# Substitutions in a minibinder against a Streptomyces sigma-70 region 2 protein

The target was an RNA polymerase sigma-70 region 2 domain-containing protein from an unclassified Streptomyces, possibly a single domain of it. The site was mostly helical, combining aromatic side chains with arginines and glutamines.

Target sequence: MPGTITEQSTQQHTALYVARMERGWDVAEVIHRMRVEAKAQDAKMPCADRPLVVHIHKWEQGESVPQARYVNVLMAVFGKSATELGLPDRSIPPIDSERWGRMYARYFDWTVRFVWNRVHDRELARDLAQDTFIELGKTLHKIDPSKPEDKLYGFVAQQARWTLGLYWQSSRSWRETTPEGYDDLTAEMAARDDRSRRRSPFGSRST

Starting 68-residue minibinder: SISLEDLSDLSSDEIVEFMEKRSDKILEELESLYAKGGSGDPETMKKVEELMKEYKEFREMFLEFFAQ

Computed backbone of the complex, before any changes:
Amino acid sequence: MPGTITEQSTQQHTALYVARMERGWDVAEVIHRMRVEAKAQDAKMPCADRPLVVHIHKWEQGESVPQARYVNVLMAVFGKSATELGLPDRSIPPIDSERWGRMYARYFDWTVRFVWNRVHDRELARDLAQDTFIELGKTLHKIDPSKPEDKLYGFVAQQARWTLGLYWQSSRSWRETTPEGYDDLTAEMAARDDRSRRRSPFGSRST
Amino acid sequence: SISLEDLSDLSSDEIVEFMEKRSDKILEELESLYAKGGSGDPETMKKVEELMKEYKEFREMFLEFFAQ
């Protein structure tokens, strides 16, 4: 025998491979758990198993790096951080995008109601709730990725409060438009799609 | 201004409750200032800017809390 190396012990010792072997899961079991978790995360997965088999094989051998949505799913499936799985910590941009989708699914309707209770206009409340989630997407990467989403309602509520504050800061000059075109103006505002960037007319002259 | 270190005697739930109560107070003041309507009163605009600055500080503190 030319060496002391076994086929499995040297070439497949990535932390991801070890995590799977510790659980006694074959690749099919990992794929099943990934699909269940991907639905919970609202993460897109290939319809067929074959691409995932190829991906898992390459990831376990260090031949490729999972995209962030797969890293997020793998962390939840194994109950381990990206670092503990030997994966690059690229959790912030694409991971935040998948986590954002789960937050949206869980909290959007609640956010619409939260905002509606303060502005009393259903179309405006929906628009501001959408703005809330746009802003949440910019900051979600700062939030502890291990914190369960059902414990993040306070974070969502604060983002909604921030959006209301921005709206109140900017909306006075807009609200002073003439009443005779109000319904048509409201439809035009809904179509413009730049409400979160509106500047206050309160004396700010830069950008 | 208040930092997380100033709140070190409070539990996590108490810190969240404190920040939510103060945030609601700021929003109520903002809503009240906007309900007055206006002529673009400079004093009202200054108060709005001060409240938004305070709220931004609370928002940043709240984000720091959740970054744990």
């Amino acid at each position: 025998m030319p060496g002391t190396i076994t086929e499995q012990s040297t070439q497949q010792h990535t932390a991801l491979y070890v995590a799977r072997m510790e659980r006694g899961w074959d690749v099919a079991e990992v794929i099943h758990r990934m699909r269940v978790e991907a639905k919970a995360q609202d993460a897109k997965m290939p319809c067929a198993d074959r691409p995932l088999v190829v991906h898992i094989h390459k990831w376990e051998q260090g031949e490729s790096v999972p995209q962030a949505r797969y890293v997020n799913v793998l962390m939840a499936v194994f109950g381990k951080s990206a670092t503990e799985l030997g994966l690059p910590d690229r959790s912030i941009p694409p991971i935040d995008s998948e986590r954002w989708g789960r937050m949206y699914a869980r909290y959007f309707d609640w956010t619409v109601r939260f905002v509606w209770n303060r502005v009393h206009d259903r179309e405006l409340a929906r628009d501001l709730a959408q703005d809330t989630f746009i802003e949440l997407g910019k900051t979600l990467h700062k939030i502890d990725p291990s914190k369960p989403e059902d414990k993040l309602y306070g974070f969502v509520a604060q983002q909604a409060r921030w959006t209301l504050g921005l709206y109140w800061q900017s909306s006075r000059s807009w609200r002073e438009t003439t009443p005779e075109g109000y319904d048509d103006l409201t439809a035009e505002m809904a179509a413009r799609d730049d409400r979160s960037r509106r500047r206050s007319p309160f004396g700010s002259r830069s950008t | 201004s208040i930092s997380l270190e100033d709140l070190s005697d409070l539990s996590s739930d108490e810190i969240v409750e404190f920040m939510e109560k103060r945030s609601d107070k700021i929003l109520e003041e903002l809503e009240s200032l906007y309900a007055k309507g206006g002529s673009g009163d400079p004093e009202t605009m200054k108060k709005v800017e001060e409240l938004m600055k305070e709220y931004k500080e609370f928002r940043e503190m709240f984000l720091e809390f959740f970054a744990q």

All structures and outcomes described here were predicted computationally, and none was tested by experiment. Substituted residues belong to the binder, and the residues they contact belong to the target.

## Trial 1: V48→T and M52→S

In the binder's second helix, V48 rested against Q169, and M52 lay across W162, G165, L166 and Q169. With both substitutions, binding was predicted to be poorer than for the starting design. The variant could not be placed reliably, possibly because small polar side chains covered this largely nonpolar patch poorly.

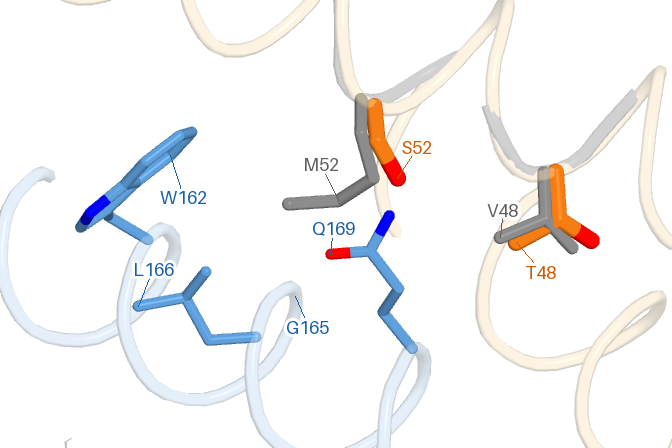
M52→S and V48→T overlaid on the earlier pose near W162, L166 and Q169, with old side chains gray, new ones orange and target residues blue. Here and below, any dashes link polar atoms that lie close in one sampled model; the discussion ignores those that don't recur across predictions.

## Trial 2: D24→V and F62→K

D24, in the first helix, formed salt bridges with R118 and R161, while F62, in the second, contacted G154, F155 and Q158. The variant was predicted to underperform the starting design by a wide margin, and its pose was uncertain. Removing an acid and adding a base may both have been unfavorable near these arginines.

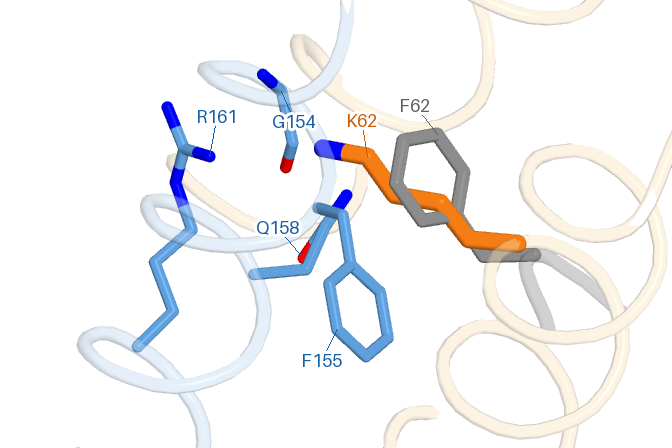
F62→K overlaid on the earlier pose near G154, F155, Q158 and R161.

## Trial 3: V48→E and E49→D

V48 touched Q169, whereas its neighbor E49 had no consistent partner. For this variant, the modelled interface bound worse. No dependable pose emerged, so the cause was unclear, although glutamate may have suited valine's close contact poorly.

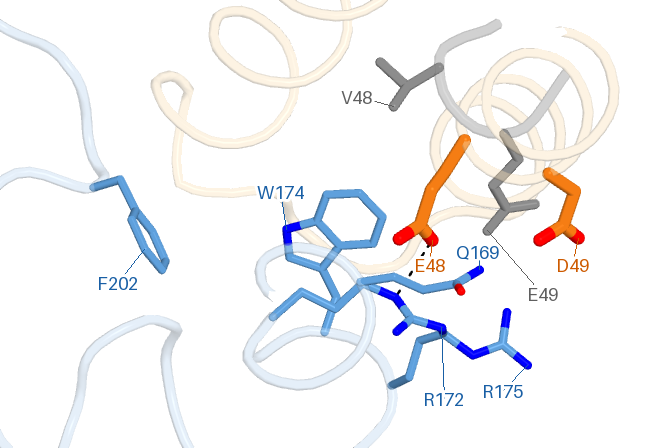
V48→E and E49→D near Q169, R172 and W174.

## Trial 4: D24→E and M52→T

These substitutions lengthened the acid paired with R118 and R161 and shortened the side chain lying over W162 and L166. Predictions placed the variant far below the starting design, with no reliable pose. Keeping the negative charge was not enough in this pair, where either altered reach or lost nonpolar coverage could have been responsible.

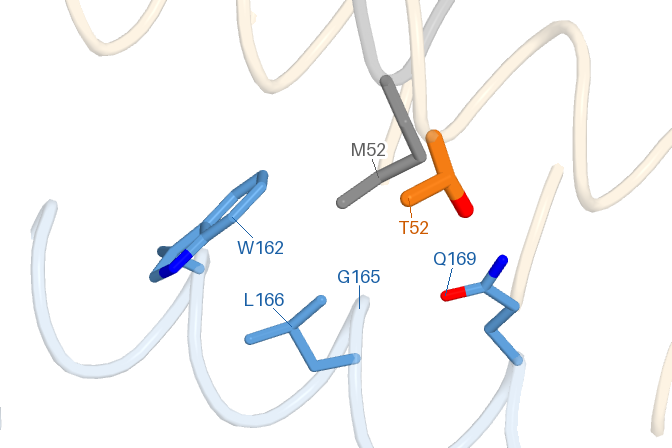
M52→T near W162, G165, L166 and Q169.

## Trial 5: M52→L and F62→T

M52 spanned the patch around W162, and F62 met G154, F155 and Q158. With these substitutions, binding was expected to be comparable. L52 retained only Q169, T62 retained only Q158, and binder R59 lost its hydrogen bond to Q159. The thinner contacts did not explain the result, though leucine preserved much of methionine's nonpolar bulk.

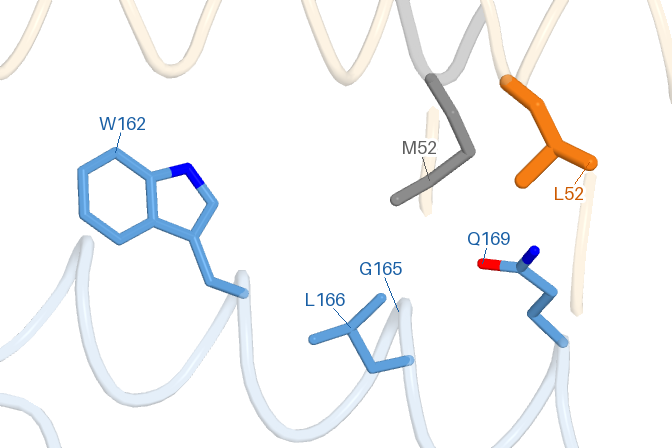
M52→L near W162, G165, L166 and Q169.

## Trial 6: K56→W and L63→I

Along the second helix, K56 leaned on W162 and L63 on F155. The variant roughly matched the starting design in predicted binding. The pose shifted, with W56 still against W162 and I63 now against K142. The added aromatic ring brought no evident advantage in this combination.

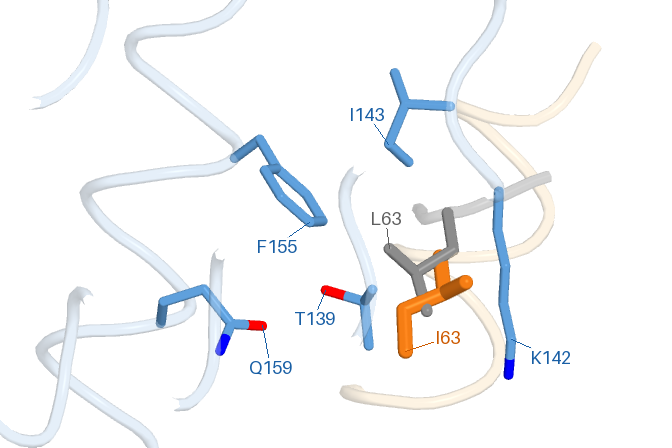
L63→I near T139, K142, I143 and F155.

## Trial 7: Y55→F and F66→R

Y55 lay against R161 and W162 and hydrogen-bonded to Q158 and the W162 backbone. F66, near the binder's C-terminus, contacted I143, K147, L152, G154 and F155 and made a backbone hydrogen bond with D144. The modelled interface bound about as well after both substitutions.

In a shifted pose, F55 kept the ring contacts without the hydrogen bonds. R66 touched F155 and made a backbone hydrogen bond to K147, while binder L33 gained one to R172. These gains may have offset the losses.

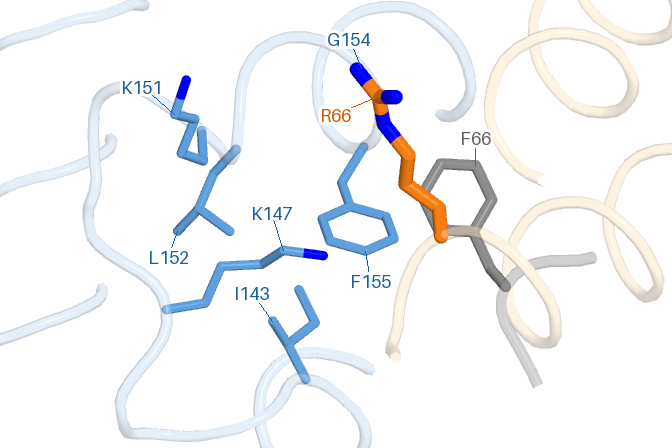
F66→R near I143, K147, L152 and F155.

## Trial 8: G37→N and M52→V

G37, in the loop between the helices, had no stable target contact, while M52 covered the W162 patch. The prediction fell below the starting design, and the pose was unresolved. Valine, although nonpolar, may have been too short for position 52, but the loop substitution could also have contributed.

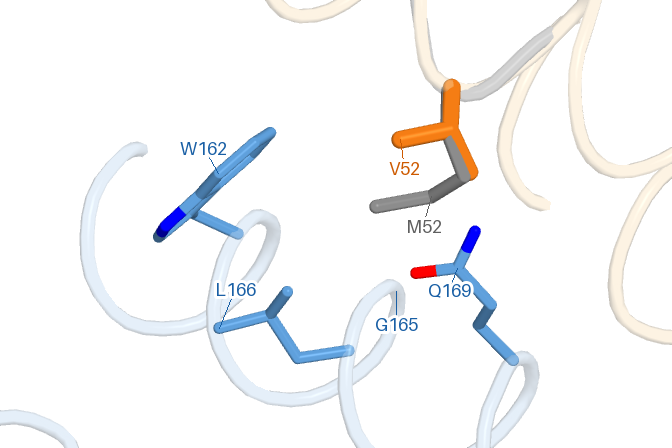
M52→V overlaid on the earlier pose near W162, L166 and Q169.

## Trial 9: M52→H and Q68→R

Here M52 was replaced along with the terminal Q68, which only grazed D144. Binding was predicted to be poorer, and no trustworthy pose was found. Histidine's rigid, polar ring may have been a poor stand-in for a flexible nonpolar chain.

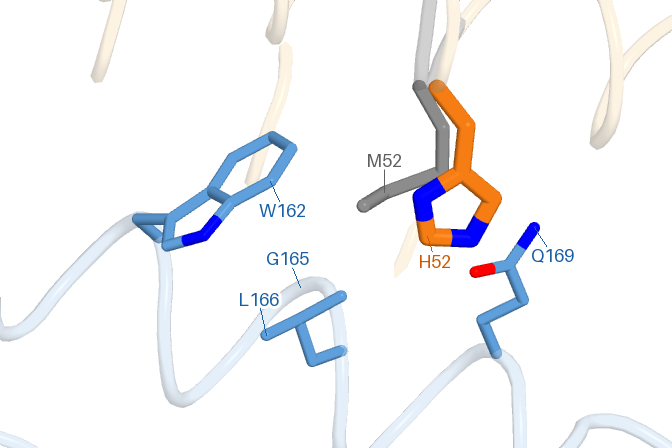
M52→H overlaid on the earlier pose near W162, L166 and Q169.

## Trial 10: L33→W and M52→A

L33, in the first helix, had no regular target partner, unlike M52 on the W162 patch. The variant was predicted to underperform the starting design greatly and could not be positioned with confidence. Alanine probably left the patch uncovered, although the added tryptophan could not be ruled out as a cause.

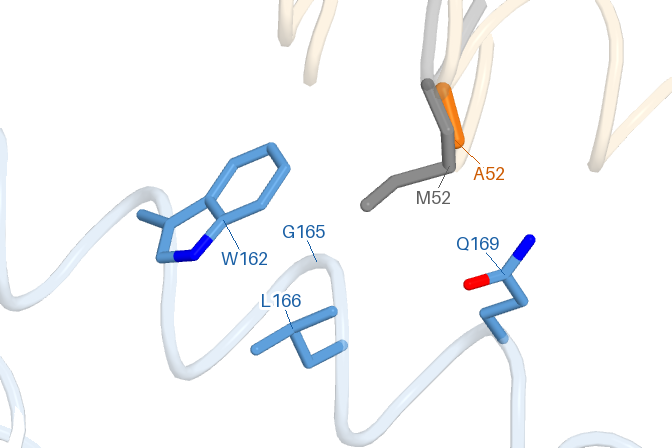
M52→A overlaid on the earlier pose near W162, L166 and Q169.

## Trial 11: G38→F and L63→I

Loop residue G38 made no lasting target contact, and L63 rested on F155. The computed interface bound about the same. The pose shifted, F38 brushed W174, and I63 again met K142. The new ring may have touched too lightly to matter.

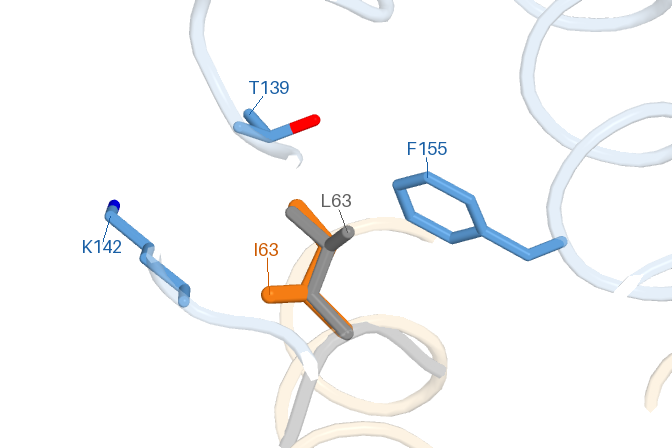
L63→I near T139, K142 and F155, with the old binder overlaid on the new pose.

## Trial 12: A35→K and F66→L

A35, in the first helix, had no consistent target contact, whereas F66 sat among I143, K147, L152, G154 and F155. Predictions placed this variant far above the starting design, and both substitutions were carried forward.

K35 also lacked a steady partner. L66 touched F155 and made a backbone hydrogen bond to K147, the pose shifted, and binder Y55 lost its bond to the W162 backbone. Leucine may have let the helix settle better, but R66 had made the same contacts in trial 7 without improvement. Contacts alone therefore did not explain the gain, and neither substitution could be credited separately.

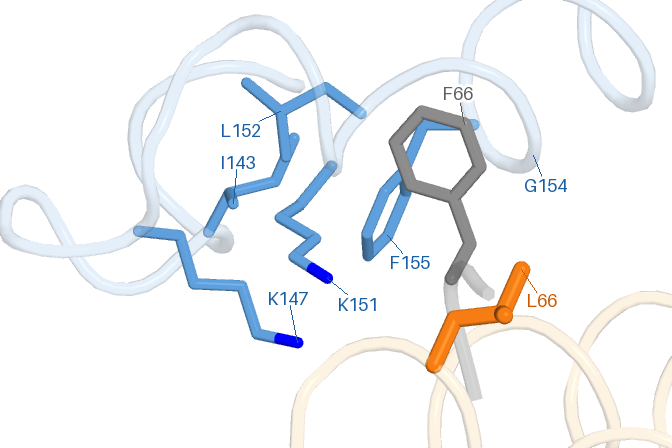
F66→L near I143, K147, L152 and F155.

## Trial 13: S39→R and Y55→F

Loop residue S39 skimmed E176, while Y55 contacted R161 and W162 and hydrogen-bonded to Q158. With both substitutions, binding was predicted to be better than for the best design so far, and both were kept.

R39 lay against W174, and F55 retained R161 and W162 without the hydrogen bond. Binder E20 gained contact with R161, and binder Y34 with W174. Arginine often pairs well with a tryptophan ring, which may have helped. Together with trial 7, this suggested that the tyrosine hydroxyl was dispensable.

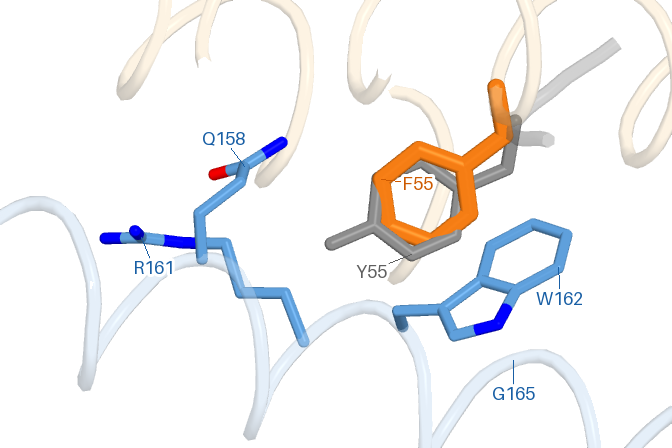
Y55→F near Q158, R161, W162 and G165.

## Trial 14: R39→D and A67→L

R39 rested on W174, and A67, at the end of the second helix, lightly touched K142, I143 and D144. The variant was predicted roughly to match the best design so far and was not kept. D39 only grazed R172, and binder Y34 and M45 lost W174, but L67 settled against K142, I143 and F155. Added packing at the helix end may have balanced the losses around the loop.

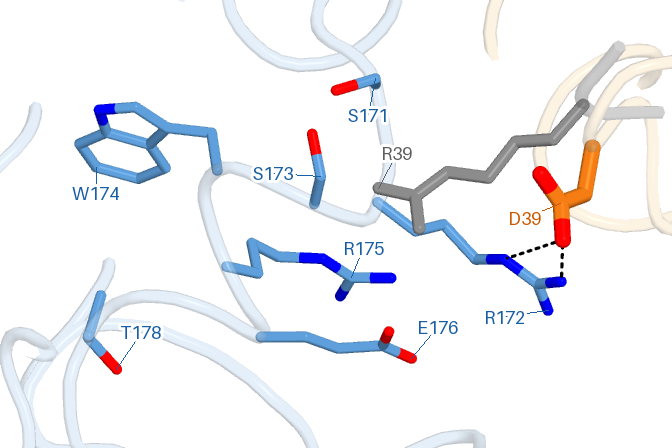
R39→D near R172, W174 and E176.

## Trial 15: G37→A and M45→E

G37 in the loop brushed W174, and M45 in the second helix lay against it. The modelled interface bound better than that of the best design so far, and both substitutions were kept.

Neither new residue had a steady target contact. The pose shifted, binder A67 gained I143, and binder L27 lost W168. The contacts offered no clear explanation, though alanine may have stiffened the loop, or glutamate may have complemented the target's arginines at a distance.

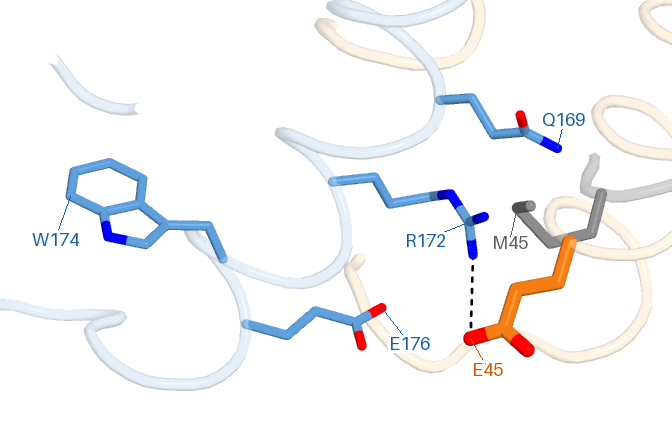
M45→E near Q169, R172, W174 and E176.

## The resulting design

The best design overall came from trial 15 and carried A35→K, G37→A, S39→R, M45→E, Y55→F and F66→L. It was predicted to bind far better than the starting design, with a confidently modelled interface.

Final sequence: SISLEDLSDLSSDEIVEFMEKRSDKILEELESLYKKAGRGDPETEKKVEELMKEFKEFREMFLEFLAQ

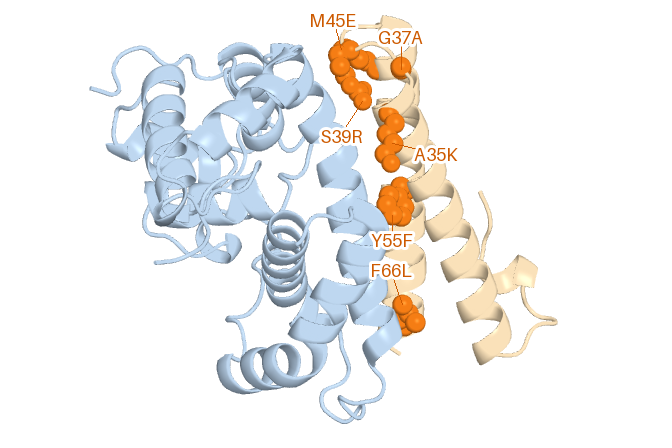
The whole final complex, with the target pale blue, the binder pale orange and substituted side chains as orange spheres.

## What the predictions favored

On the binder's first helix, the predictions favored acids facing the target's arginines: D24 paired with R118 and R161, and E20 with R161. S23 hydrogen-bonded to Q158, L27 lay against R161 and L164, and L30, E31 and Y34 gathered around W168. In the loop, R39 ended beside R172 despite their like charges, and arginine did not appear essential there.

On the second helix, the predictions favored a long nonpolar side chain at position 52, with methionine covering W162, G165, L166 and Q169 and leucine tolerated. An aromatic ring at 55, with no need for a hydroxyl, met R161 and W162. K56 and R59 also flanked W162, and R59 hydrogen-bonded to Q159. Nonpolar F62, L63, L66 and A67 covered the surface formed by Q158, F155 and I143, with leucine at 66 part of the pair that gave the largest predicted gain.

The changes to avoid were short or polar side chains at 52, threonine or glutamate at 48, and replacement of D24. Because every substitution was made alongside another, these preferences remained inferences about individual positions.